The target is a bacterial peptidoglycan-N-acetylglucosamine deacetylase: MLTSSKAEKPKRVALSFDDGPNPTITPRVLEALGRYGIKAAFFVCGANVKRCPCIVKLIDKEGHIVGNHTYSHSFLLTLTGLALGETLKTQEMLRDILGKDMRFFRPPWGISNPFFIRRLKRMGFRIVPFDVIAYDWKKGVKAEDIVMRVKRYVKEGSIVLLHDGDETKEHADRMEVVKAIPGIVESLRALGYEFVRVDEIVGERT

The starting binder is a nanobody: QVQLVESGGGLVQAGGSLRLSCAASGSIFRLHATGWYRQAPGKQRELVAAIAVKEITFYADSVKGRFTLSRDNAKNTVYLQMNSLKPEDTAVYYCNVFTGNNYWGQGTQVTVSS

This is the structural model for those sequences.
């Protein structure tokens, strides 16, 4: 008698990284994920893409999702709904680099104008949320703190928000995120989680 | 499914204060950005104030210095403290939570008499 697929379905979790690419941090994140055979999502800012287009190619080549995170990471433009022009600028850059339109968008700061979001959805963007925050941007945070927070709040279908950059700043102090990846992966696998891409959680339709 | 309940509205004289609350049923409110909007009769709904995930805040020019947002993650509640109220602040106030979709409460009436 075979076991029920319903009772034995692994719990799903997705990792996602905002504010990249960063020339130092993003390659280290990719290396750490590669050691575990994990694919994730990277929501990139156009200003950072302009500095690091080859890293965007690497993200895509290694089977991760590249998503749009506006151009400048502007709080006011995102909040007021005036970020469409710069979002489309970033989309054009990514199309030129990768030969395809990005299907996924995440608003900077986790906040956005409802009319702007409706417009993006009508244009075919899928908006990718998150429900687990590790507070990995806080001063003095350690990898152990990041692992503990992810482990505490994760549930079936969670999308974890992490950062491989710092808005559009050229330099970012995100090595504690890199150091946390092994602990996140090992501890969540021990709890019965399978790591999937965000498109397996939010669903995709063409 | 997230449901939002606004409370704390009422009738107040100009110069008075009210404190609005937005409480979420469900599990995820505390981790996401929250906005307060208002809609006067015959007007479009307008953004009044918002607090982002990283605690950065926005206030519309018409309320800046008079309204203050705060968030209590343990109670899964966002507050809007409204001081020095004016008749033009009269509206239905709605809270909004963005989690990939926009969720709205049913609204709470604020009436400021001159």
């Amino acid at each position: 008698m075979l076991t029920s697929s319903k009772a034995e379905k692994p719990k799903r979790v997705a990792l996602s990284f905002d504010d990249g690419p960063n020339p130092t941090i993003t390659p280290r994140v990719l290396e750490a994920l590669g050691r575990y055979g994990i694919k994730a999502a990277f929501f990139v800012c156009g200003a950072n893409v302009k500095r690091c287009p080859c890293i965007v190619k690497l993200i895509d080549k290694e089977g991760h999702i590249v998503g749009n995170h506006t151009y400048s990471h502007s709080f006011l433009l995102t909040l007021t709904g005036l970020a469409l022009g710069e979002t489309l600028k970033t989309q054009e850059m990514l199309r030129d680099i990768l030969g395809k339109d990005m299907r996924f968008f995440r608003p900077p700061w986790g906040i956005s104008n409802p009319f702007f979001i409706r417009r993006l959805k009508r244009m075919g963007f899928r908006i990718v949320p998150f429900d687990v925050i590790a507070y990995d941007w806080k001063k003095g945070v350690k990898a152990e703190d990041i692992v503990m927070r992810v482990k505490r709040y994760v549930k079936e279908g969670s999308i974890v928000l992490l950062h491989d950059g710092d808005e559009t700043k050229e330099h970012a102090d995100r090595m504690e995120v890199v150091k946390a990846i092994p602990g996140i992966v090992e501890s969540l696998r021990a709890l019965g989680y399978e790591f999937v891409r965000v498109d397996e959680i939010v669903g995709e339709r063409t | 499914q997230v449901q939002l309940v606004e409370s704390g509205g009422g009738l107040v004289q100009a110069g008075g204060s009210l404190r609005l609350s937005c409480a979420a049923s469900g599990s995820i409110f505390r981790l996401h950005a929250t906005g307060w909007y208002r809609q006067a009769p015959g007007k479009q709904r307008e953004l009044v104030a918002a607090i982002a995930v990283k605690e950065i805040t926005f206030y519309a020019d018409s309320v800046k210095g008079r309204f203050t947002l705060s968030r209590d993650n343990a109670k899964n509640t966002v507050y809007l403290q409204m001081n020095s109220l004016k008749p033009e602040d009269t509206a239905v106030y709605y809270c909004n939570v963005f989690t990939g979709n926009n969720y709205w409460g049913q609204g709470t009436q604020v009436t400021v008499s001159s």

The site combines target loops bearing Trp109, Ile111, Phe130 and Trp137 with helical surfaces around Phe75, Leu79 and Lys121. At the start, the nanobody's CDR1 loop lies near target Phe130 and Ile133, CDR2 covers Trp109 and Phe75, and CDR3 reaches toward Ile117 and Lys121. Numbering runs sequentially along each chain, without an antibody scheme.

All structures and effects on binding described here are computed, not measured. Each design is built on the best so far, the incumbent, and compared with it.

## Design 1: N101H

Asn101 in CDR3 donates or accepts a hydrogen bond at target Lys121. With histidine in its place, the design scores level with the starting nanobody, which remains the incumbent. His101 only grazes target Lys121 and Arg205, suggesting that the original bond contributes little.

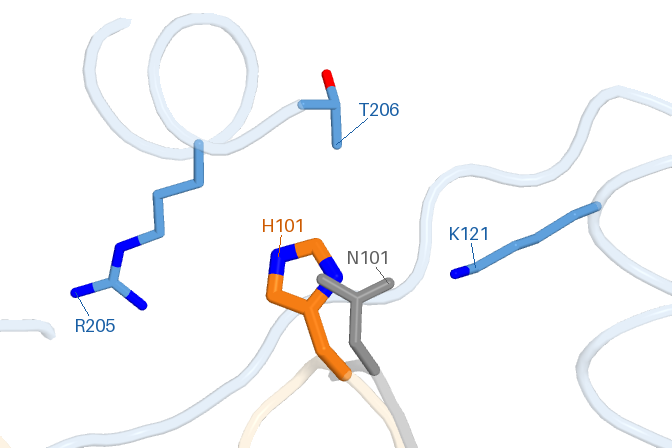
N101H beside target Lys121, Arg205 and Thr206, with the old side chain gray, the new one orange and target residues blue. Throughout, dashed lines are the polar contacts of just the one model drawn; the text goes by what most predictions agree on, which may be fewer bonds.

## Design 2: A52M, I56V, N101D

In CDR2, Ala52 rests on target Trp109, and Ile56 on Phe75 and Trp109; in CDR3, Asn101 bonds to target Lys121. Changing all three is predicted to diminish binding sharply, and the set is dropped. No reliable binding pose emerges. Methionine may be too long for alanine's space, but the three effects cannot be separated.

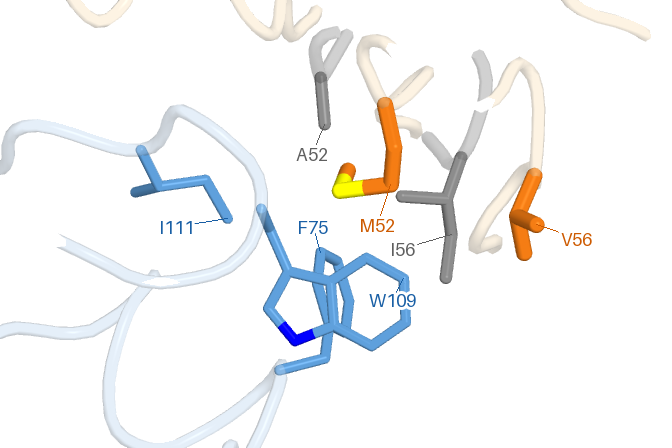
A52M and I56V with target Phe75, Trp109 and Ile111.

## Design 3: S27L, I51V, I56L

Binder Ser27 and Ile51 merely brush target Lys155 and Ile111, respectively, while Ile56 lies against Phe75 and Trp109. The three changes leave predicted binding about the same and are not kept. Leu27 and Val51 make no lasting contact with the target. Leu56 meets the same rings as isoleucine, as befits a hydrophobic residue of equal size.

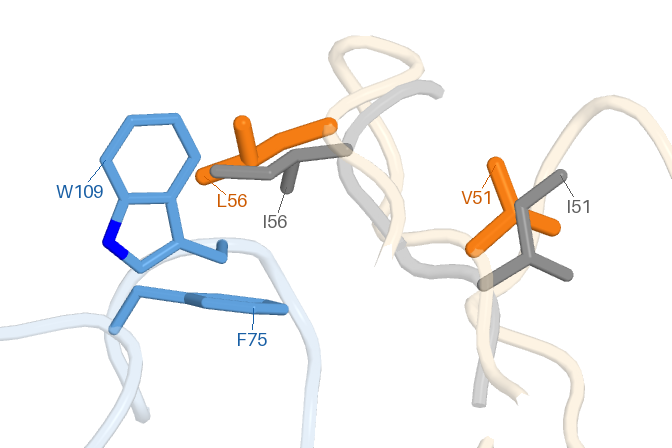
I56L and I51V with target Phe75 and Trp109.

## Design 4: R30E

Arg30 in CDR1 leans on target Tyr153 and hydrogen-bonds to it. Reversing its charge is predicted to boost binding, and this design becomes the incumbent.

The pose shifts. Glu30 lies against target Ile133 and Tyr135, hydrogen-bonds to Tyr135 and forms a salt bridge with Arg149. Binder Ala33 gains a backbone hydrogen bond with target Gly110, and Phe98 trades target Pro107 for Leu79. A carboxylate suits a basic residue and a hydroxyl donor, though the benefit probably also reflects the reseating of the whole nanobody.

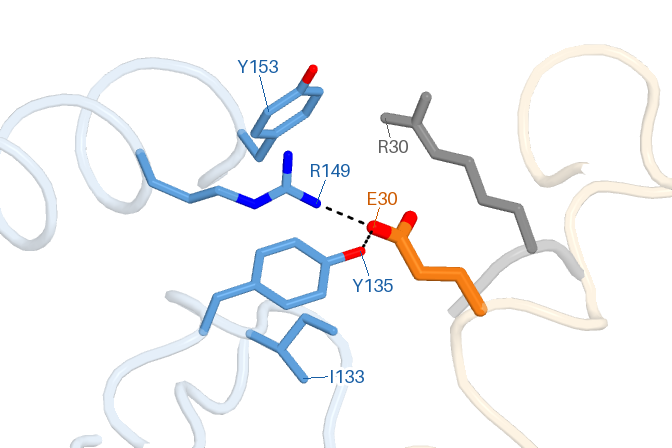
R30E with target Ile133, Tyr135, Arg149 and Tyr153.

## Design 5: F98R, G100V, N101I

In CDR3, Phe98 sits against target Leu79, Ile111 and Ser112. Both it and Gly100 make backbone hydrogen bonds with Ser112, while Asn101 skims target Pro114. The triple change scores far below the incumbent and is discarded.

Arg98 bonds to the backbone of target Leu79, Val100 makes only glancing contacts, and Ile101 has no steady partner. The loss of aromatic packing and of the backbone pairing with Ser112 is a likely cause, although no one change can be singled out.

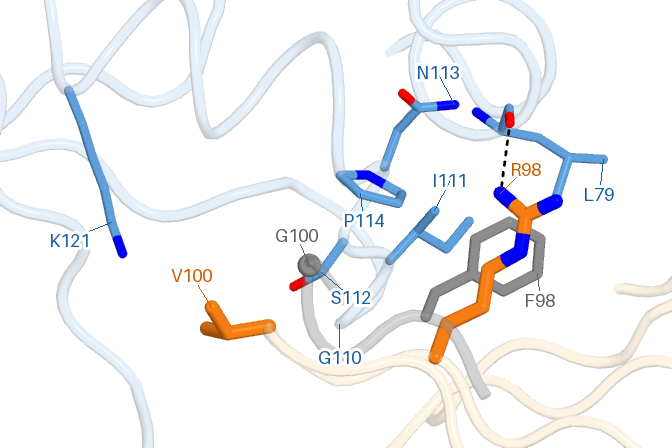
F98R and G100V with target Leu79, Ile111, Ser112 and Lys121.

## Design 6: V53L

Val53 in CDR2 holds target Trp109 through a hydrogen bond between their backbones. The leucine design scores above the incumbent and replaces it. Leu53 keeps that bond and adds side-chain packing against target Trp109 and Trp137. One extra carbon apparently lets it reach an aromatic surface that valine falls short of in this pose.

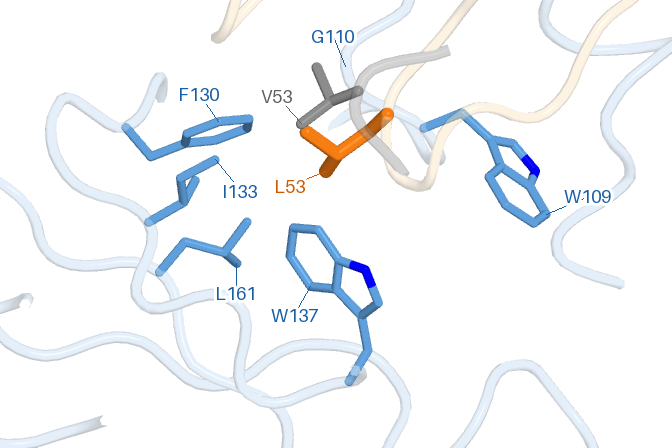
V53L with target Trp109, Phe130 and Trp137.

## Design 7: A52H

Binder Ala52 now rests on target Ile111. Histidine here is predicted to diminish binding greatly and is not retained. His52 contacts target Trp109 and Ile111 and bonds to the Trp109 backbone, but CDR1 pays a price: Glu30 loses its contact with target Ile133 and its bond to Tyr135, and Ala33 its bond to Gly110. The ring probably wedges the surfaces apart where a methyl group lets them close.

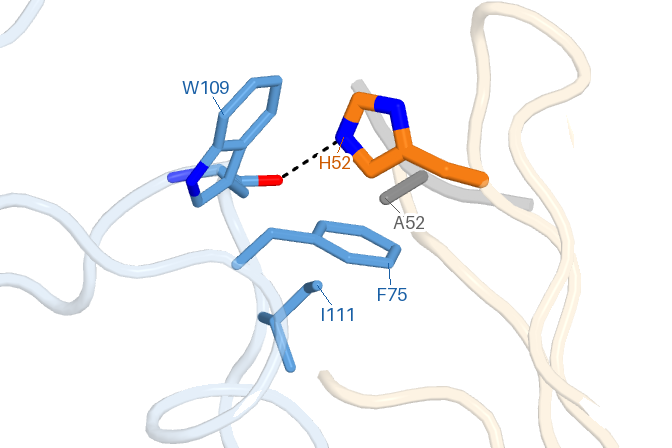
A52H with target Phe75, Trp109 and Ile111.

## Design 8: T57Y

Thr57 in CDR2 makes only slight contact with target Phe75. With tyrosine, the design scores well below the incumbent, so threonine stays. Tyr57 engages Phe75 no more closely, and local contacts do not explain the drop. Farther away, CDR1 loses contacts with target Ile133, Phe130 and Gly110, hinting at an indirect disturbance.

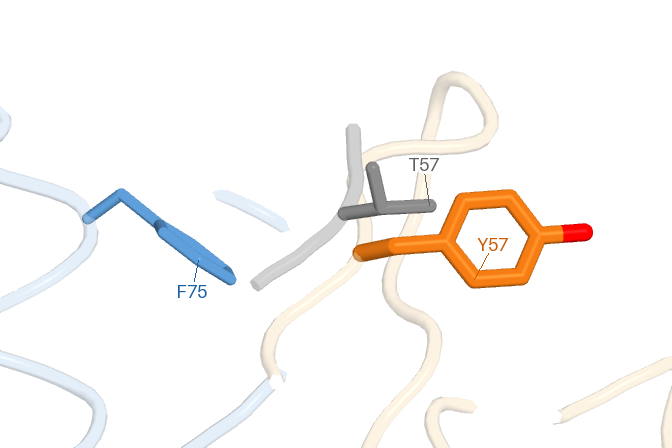
T57Y with target Phe75.

## Design 9: E30K

Binder Glu30 touches target Ile133, hydrogen-bonds to Tyr135 and pairs with Arg149. A change to lysine is predicted to diminish binding, and glutamate is retained. The pose shifts, with Lys30 settling on target Tyr153 as the original arginine did, and binder Leu31 leaving target Phe130, Asp131 and Ile133. Both basic residues thus fare worse than glutamate, plausibly because neither can pair with Arg149 or readily accept a bond from Tyr135.

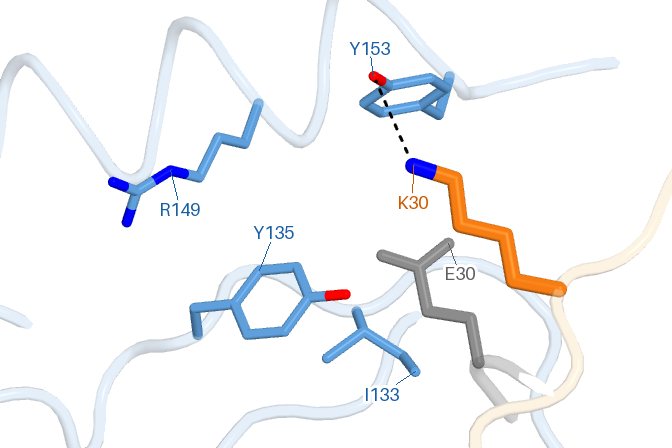
E30K with target Ile133, Tyr135, Arg149 and Tyr153.

## Design 10: L53Y

Binder Leu53 lies against target Trp109 and Trp137 and bonds to the Trp109 backbone. Tyrosine scores far below leucine and is set aside.

Tyr53 touches more of the target, adding Gly110, Phe130, Leu161 and a hydrogen bond to His163. Yet the backbone bond to Trp109 disappears, and binder Glu30 and Leu31 lose packing. The large, rigid ring seems to gain its own contacts at the expense of the surrounding fit.

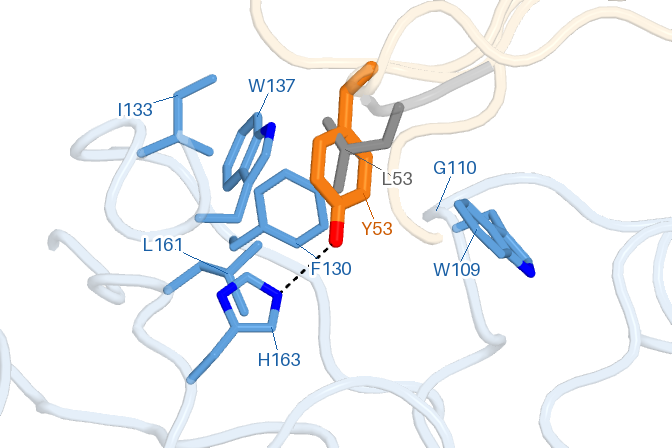
L53Y with target Trp109, Phe130, Trp137, Leu161 and His163.

## Design 11: F58Y

Phe58 in CDR2 covers target Phe75, Leu76 and Leu79. Tyrosine makes no appreciable difference to predicted binding, and the incumbent stands. Tyr58 covers the same helical patch, so the ring likely does the work, while the hydroxyl is tolerated without finding a partner.

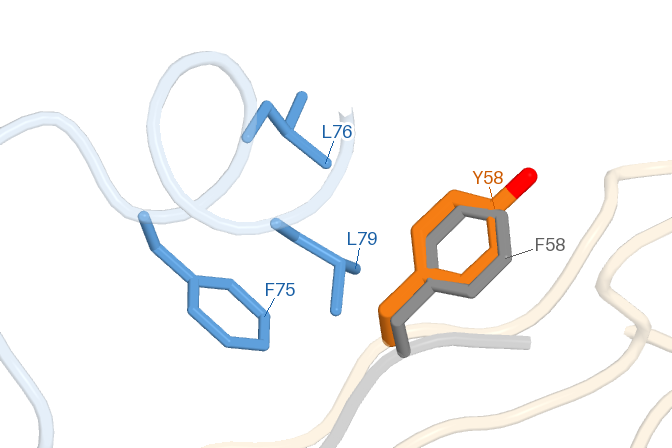
F58Y with target Phe75, Leu76 and Leu79.

## Design 12: F29I, I56K, G100E

Binder Phe29 has no steady target contact, Ile56 lies against target Phe75 and Trp109, and Gly100 bonds through its backbone to target Ser112. Together the changes are predicted to boost binding, and all three pass into the new incumbent.

Glu100 rests on target Ile117 and forms a salt bridge with Lys121. Lys56 keeps contact with both aromatic rings, which a lysine's hydrocarbon stem can do, while Ile29 stays out of the interface. Binder Leu53 exchanges target Trp137 for Gly110 and Phe130. The new charge pair is an attractive explanation, but this design does not isolate it.

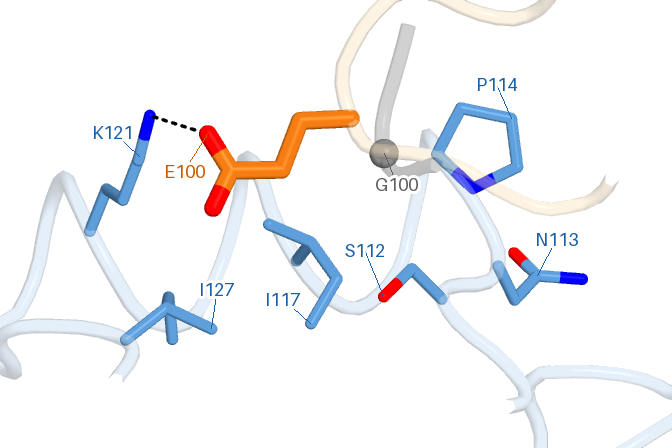
G100E with target Ser112, Ile117 and Lys121.

## Design 13: E55D

Glu55 in CDR2 has no persistent partner on the target. Shortened to aspartate, it scores on a par with the incumbent and the change is not adopted. Asp55 is equally unengaged, which probably explains why chain length matters so little.

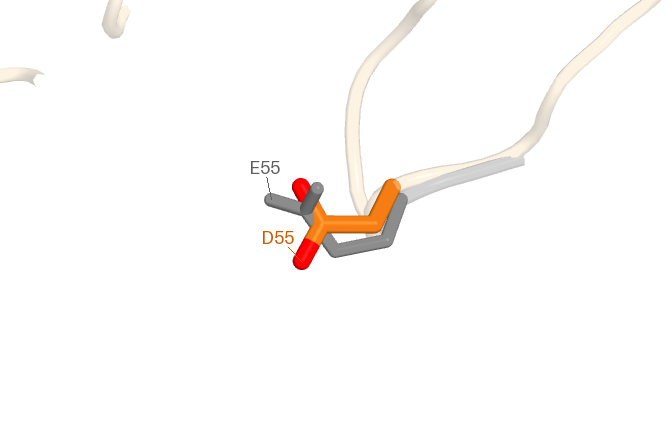
E55D, with no target residue near enough to be drawn.

## Design 14: T99S

Thr99 in CDR3 lightly touches target Ser112 and Pro114. Predicted binding is essentially unchanged with serine, and threonine stays. Ser99 still brushes target Ser112, so the missing methyl group appears to have buried little surface.

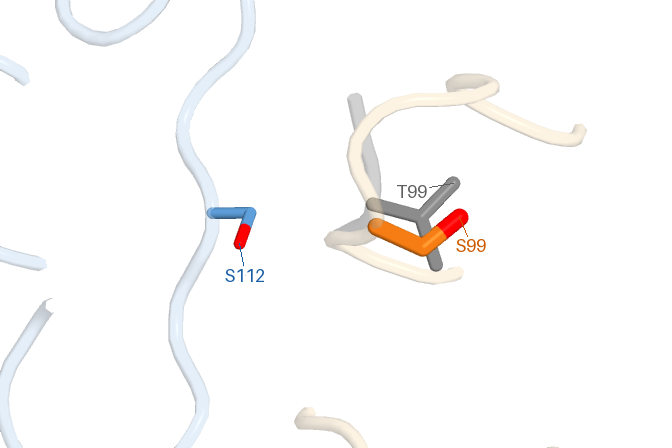
T99S with target Ser112.

## Design 15: K56L

Binder Lys56 lies along target Phe75 and Trp109. The leucine version scores below the incumbent and is rejected. Leu56 touches both rings, but binder Ala52 loses target Trp109, and Glu100 loses Ile117.

Since leucine seemed equivalent to isoleucine earlier, lysine may have contributed to the gain in design 12. Its flexibility or a cation–π attraction could suit these rings, though the contacts do not establish either.

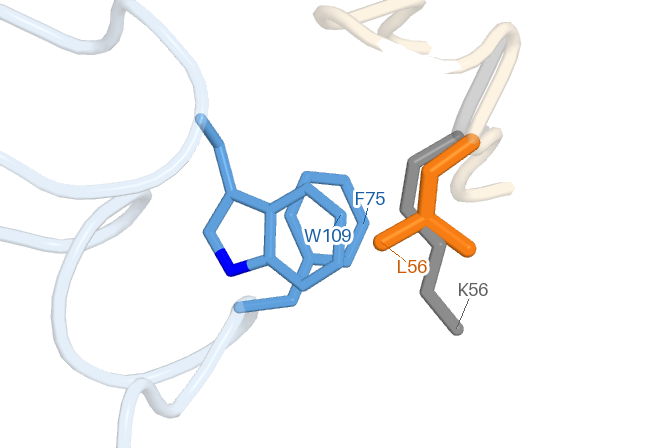
K56L with target Phe75 and Trp109.

## Design 16: F98N

Binder Phe98 packs against target Leu79, Ile111 and Ser112 and pairs with the Ser112 backbone. Asparagine is predicted to diminish binding, so the incumbent holds. Asn98 hydrogen-bonds to the backbone of target Ser112 and Asn113 but gives up Leu79 and Ile111. Polar bonds seem a poor substitute for covering this nonpolar patch, in line with the earlier design carrying Arg98.

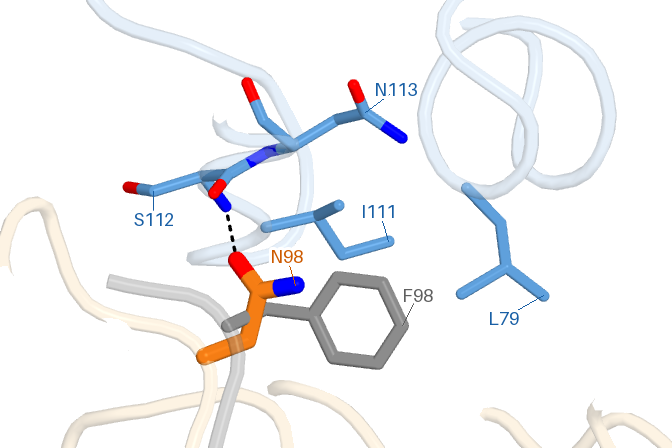
F98N with target Leu79, Ile111, Ser112 and Asn113.

## Design 17: H32L, L53F, K54Q

Binder His32 grazes target Gly110, and Leu53 contacts Trp109, Gly110 and Phe130. Binder Lys54 lies against target Trp109 and Trp137 and forms a salt bridge with Asp19, although the like-charged Arg174 is close. This combination scores far below the incumbent and is abandoned.

Leu32 has no steady contact, and Gln54 retains only target Trp137. Phe53 keeps the backbone bond and spreads onto target Ile133, Trp137 and Leu161, while binder Glu30 loses Ile133, as it did with Tyr53. Excess bulk and the lost salt bridge are both plausible causes.

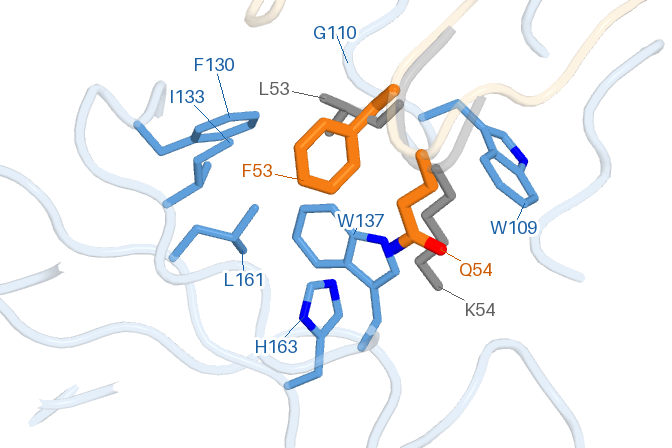
L53F and K54Q with target Trp109, Phe130, Trp137 and Leu161.

## Design 18: A33G

Ala33 in CDR1 touches target Ile111 and makes a backbone hydrogen bond with Gly110. Glycine scores about the same, and alanine is kept. Gly33 loses the Ile111 contact but preserves the bond, suggesting that the methyl group is dispensable.

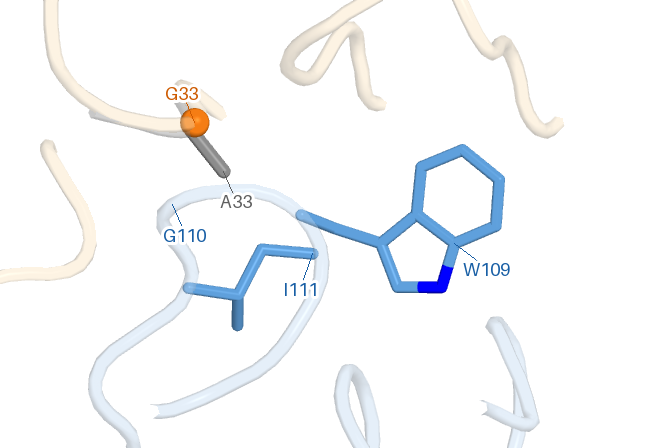
A33G with target Trp109, Gly110 and Ile111.

## The final design

The best overall is design 12, which carries F29I, R30E, V53L, I56K and G100E. It scores far above the starting nanobody, and its interface is predicted with confidence.

Its sequence is: QVQLVESGGGLVQAGGSLRLSCAASGSIIELHATGWYRQAPGKQRELVAAIALKEKTFYADSVKGRFTLSRDNAKNTVYLQMNSLKPEDTAVYYCNVFTENNYWGQGTQVTVSS

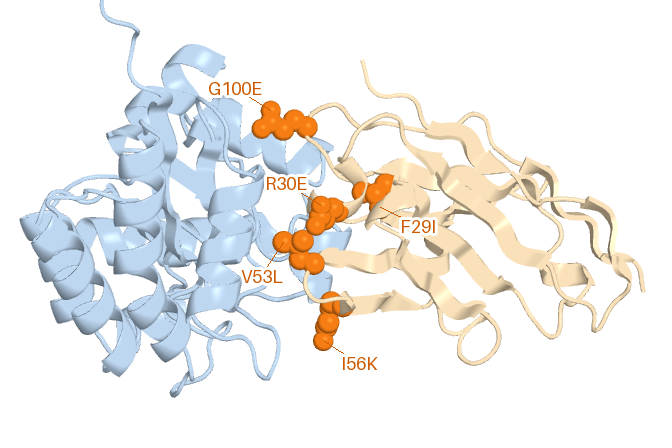
The whole final complex, with the target pale blue, the binder pale orange and side chains that differ from the start as orange spheres.

## What this target wants

The predictions favor a binder that pairs its backbone with the target loop running from Trp109 to Ser112, through binder positions 33, 53 and 98, and covers the nonpolar surface on either side. Binder position 52 does best small, and 53 with a medium aliphatic residue such as leucine. Position 98 favors phenylalanine over polar residues for target Leu79 and Ile111, while 58 accepts either phenylalanine or tyrosine over target Phe75, Leu76 and Leu79. Binder Leu31 adds packing on target Phe130 and Ile133.

Among charged residues, the predictions favor glutamate at binder position 30, which retains its bond to target Tyr135 in the final model, though the Arg149 salt bridge is no longer evident. Lysine is preferred to leucine at 56. Binder Lys54 and Glu100 pair with target Asp19 and Lys121, respectively, but neither has been tested alone.

The changes to avoid, by these predictions, are bulk at 52, an aromatic ring at 53, tyrosine at 57, a positive charge at 30 and a polar residue at 98. Positions 33, 55, 99 and 101 tolerate the modest single changes tried. Extra contacts at one residue are a poor guide here, because they often come with a loss of CDR1's hold on the target.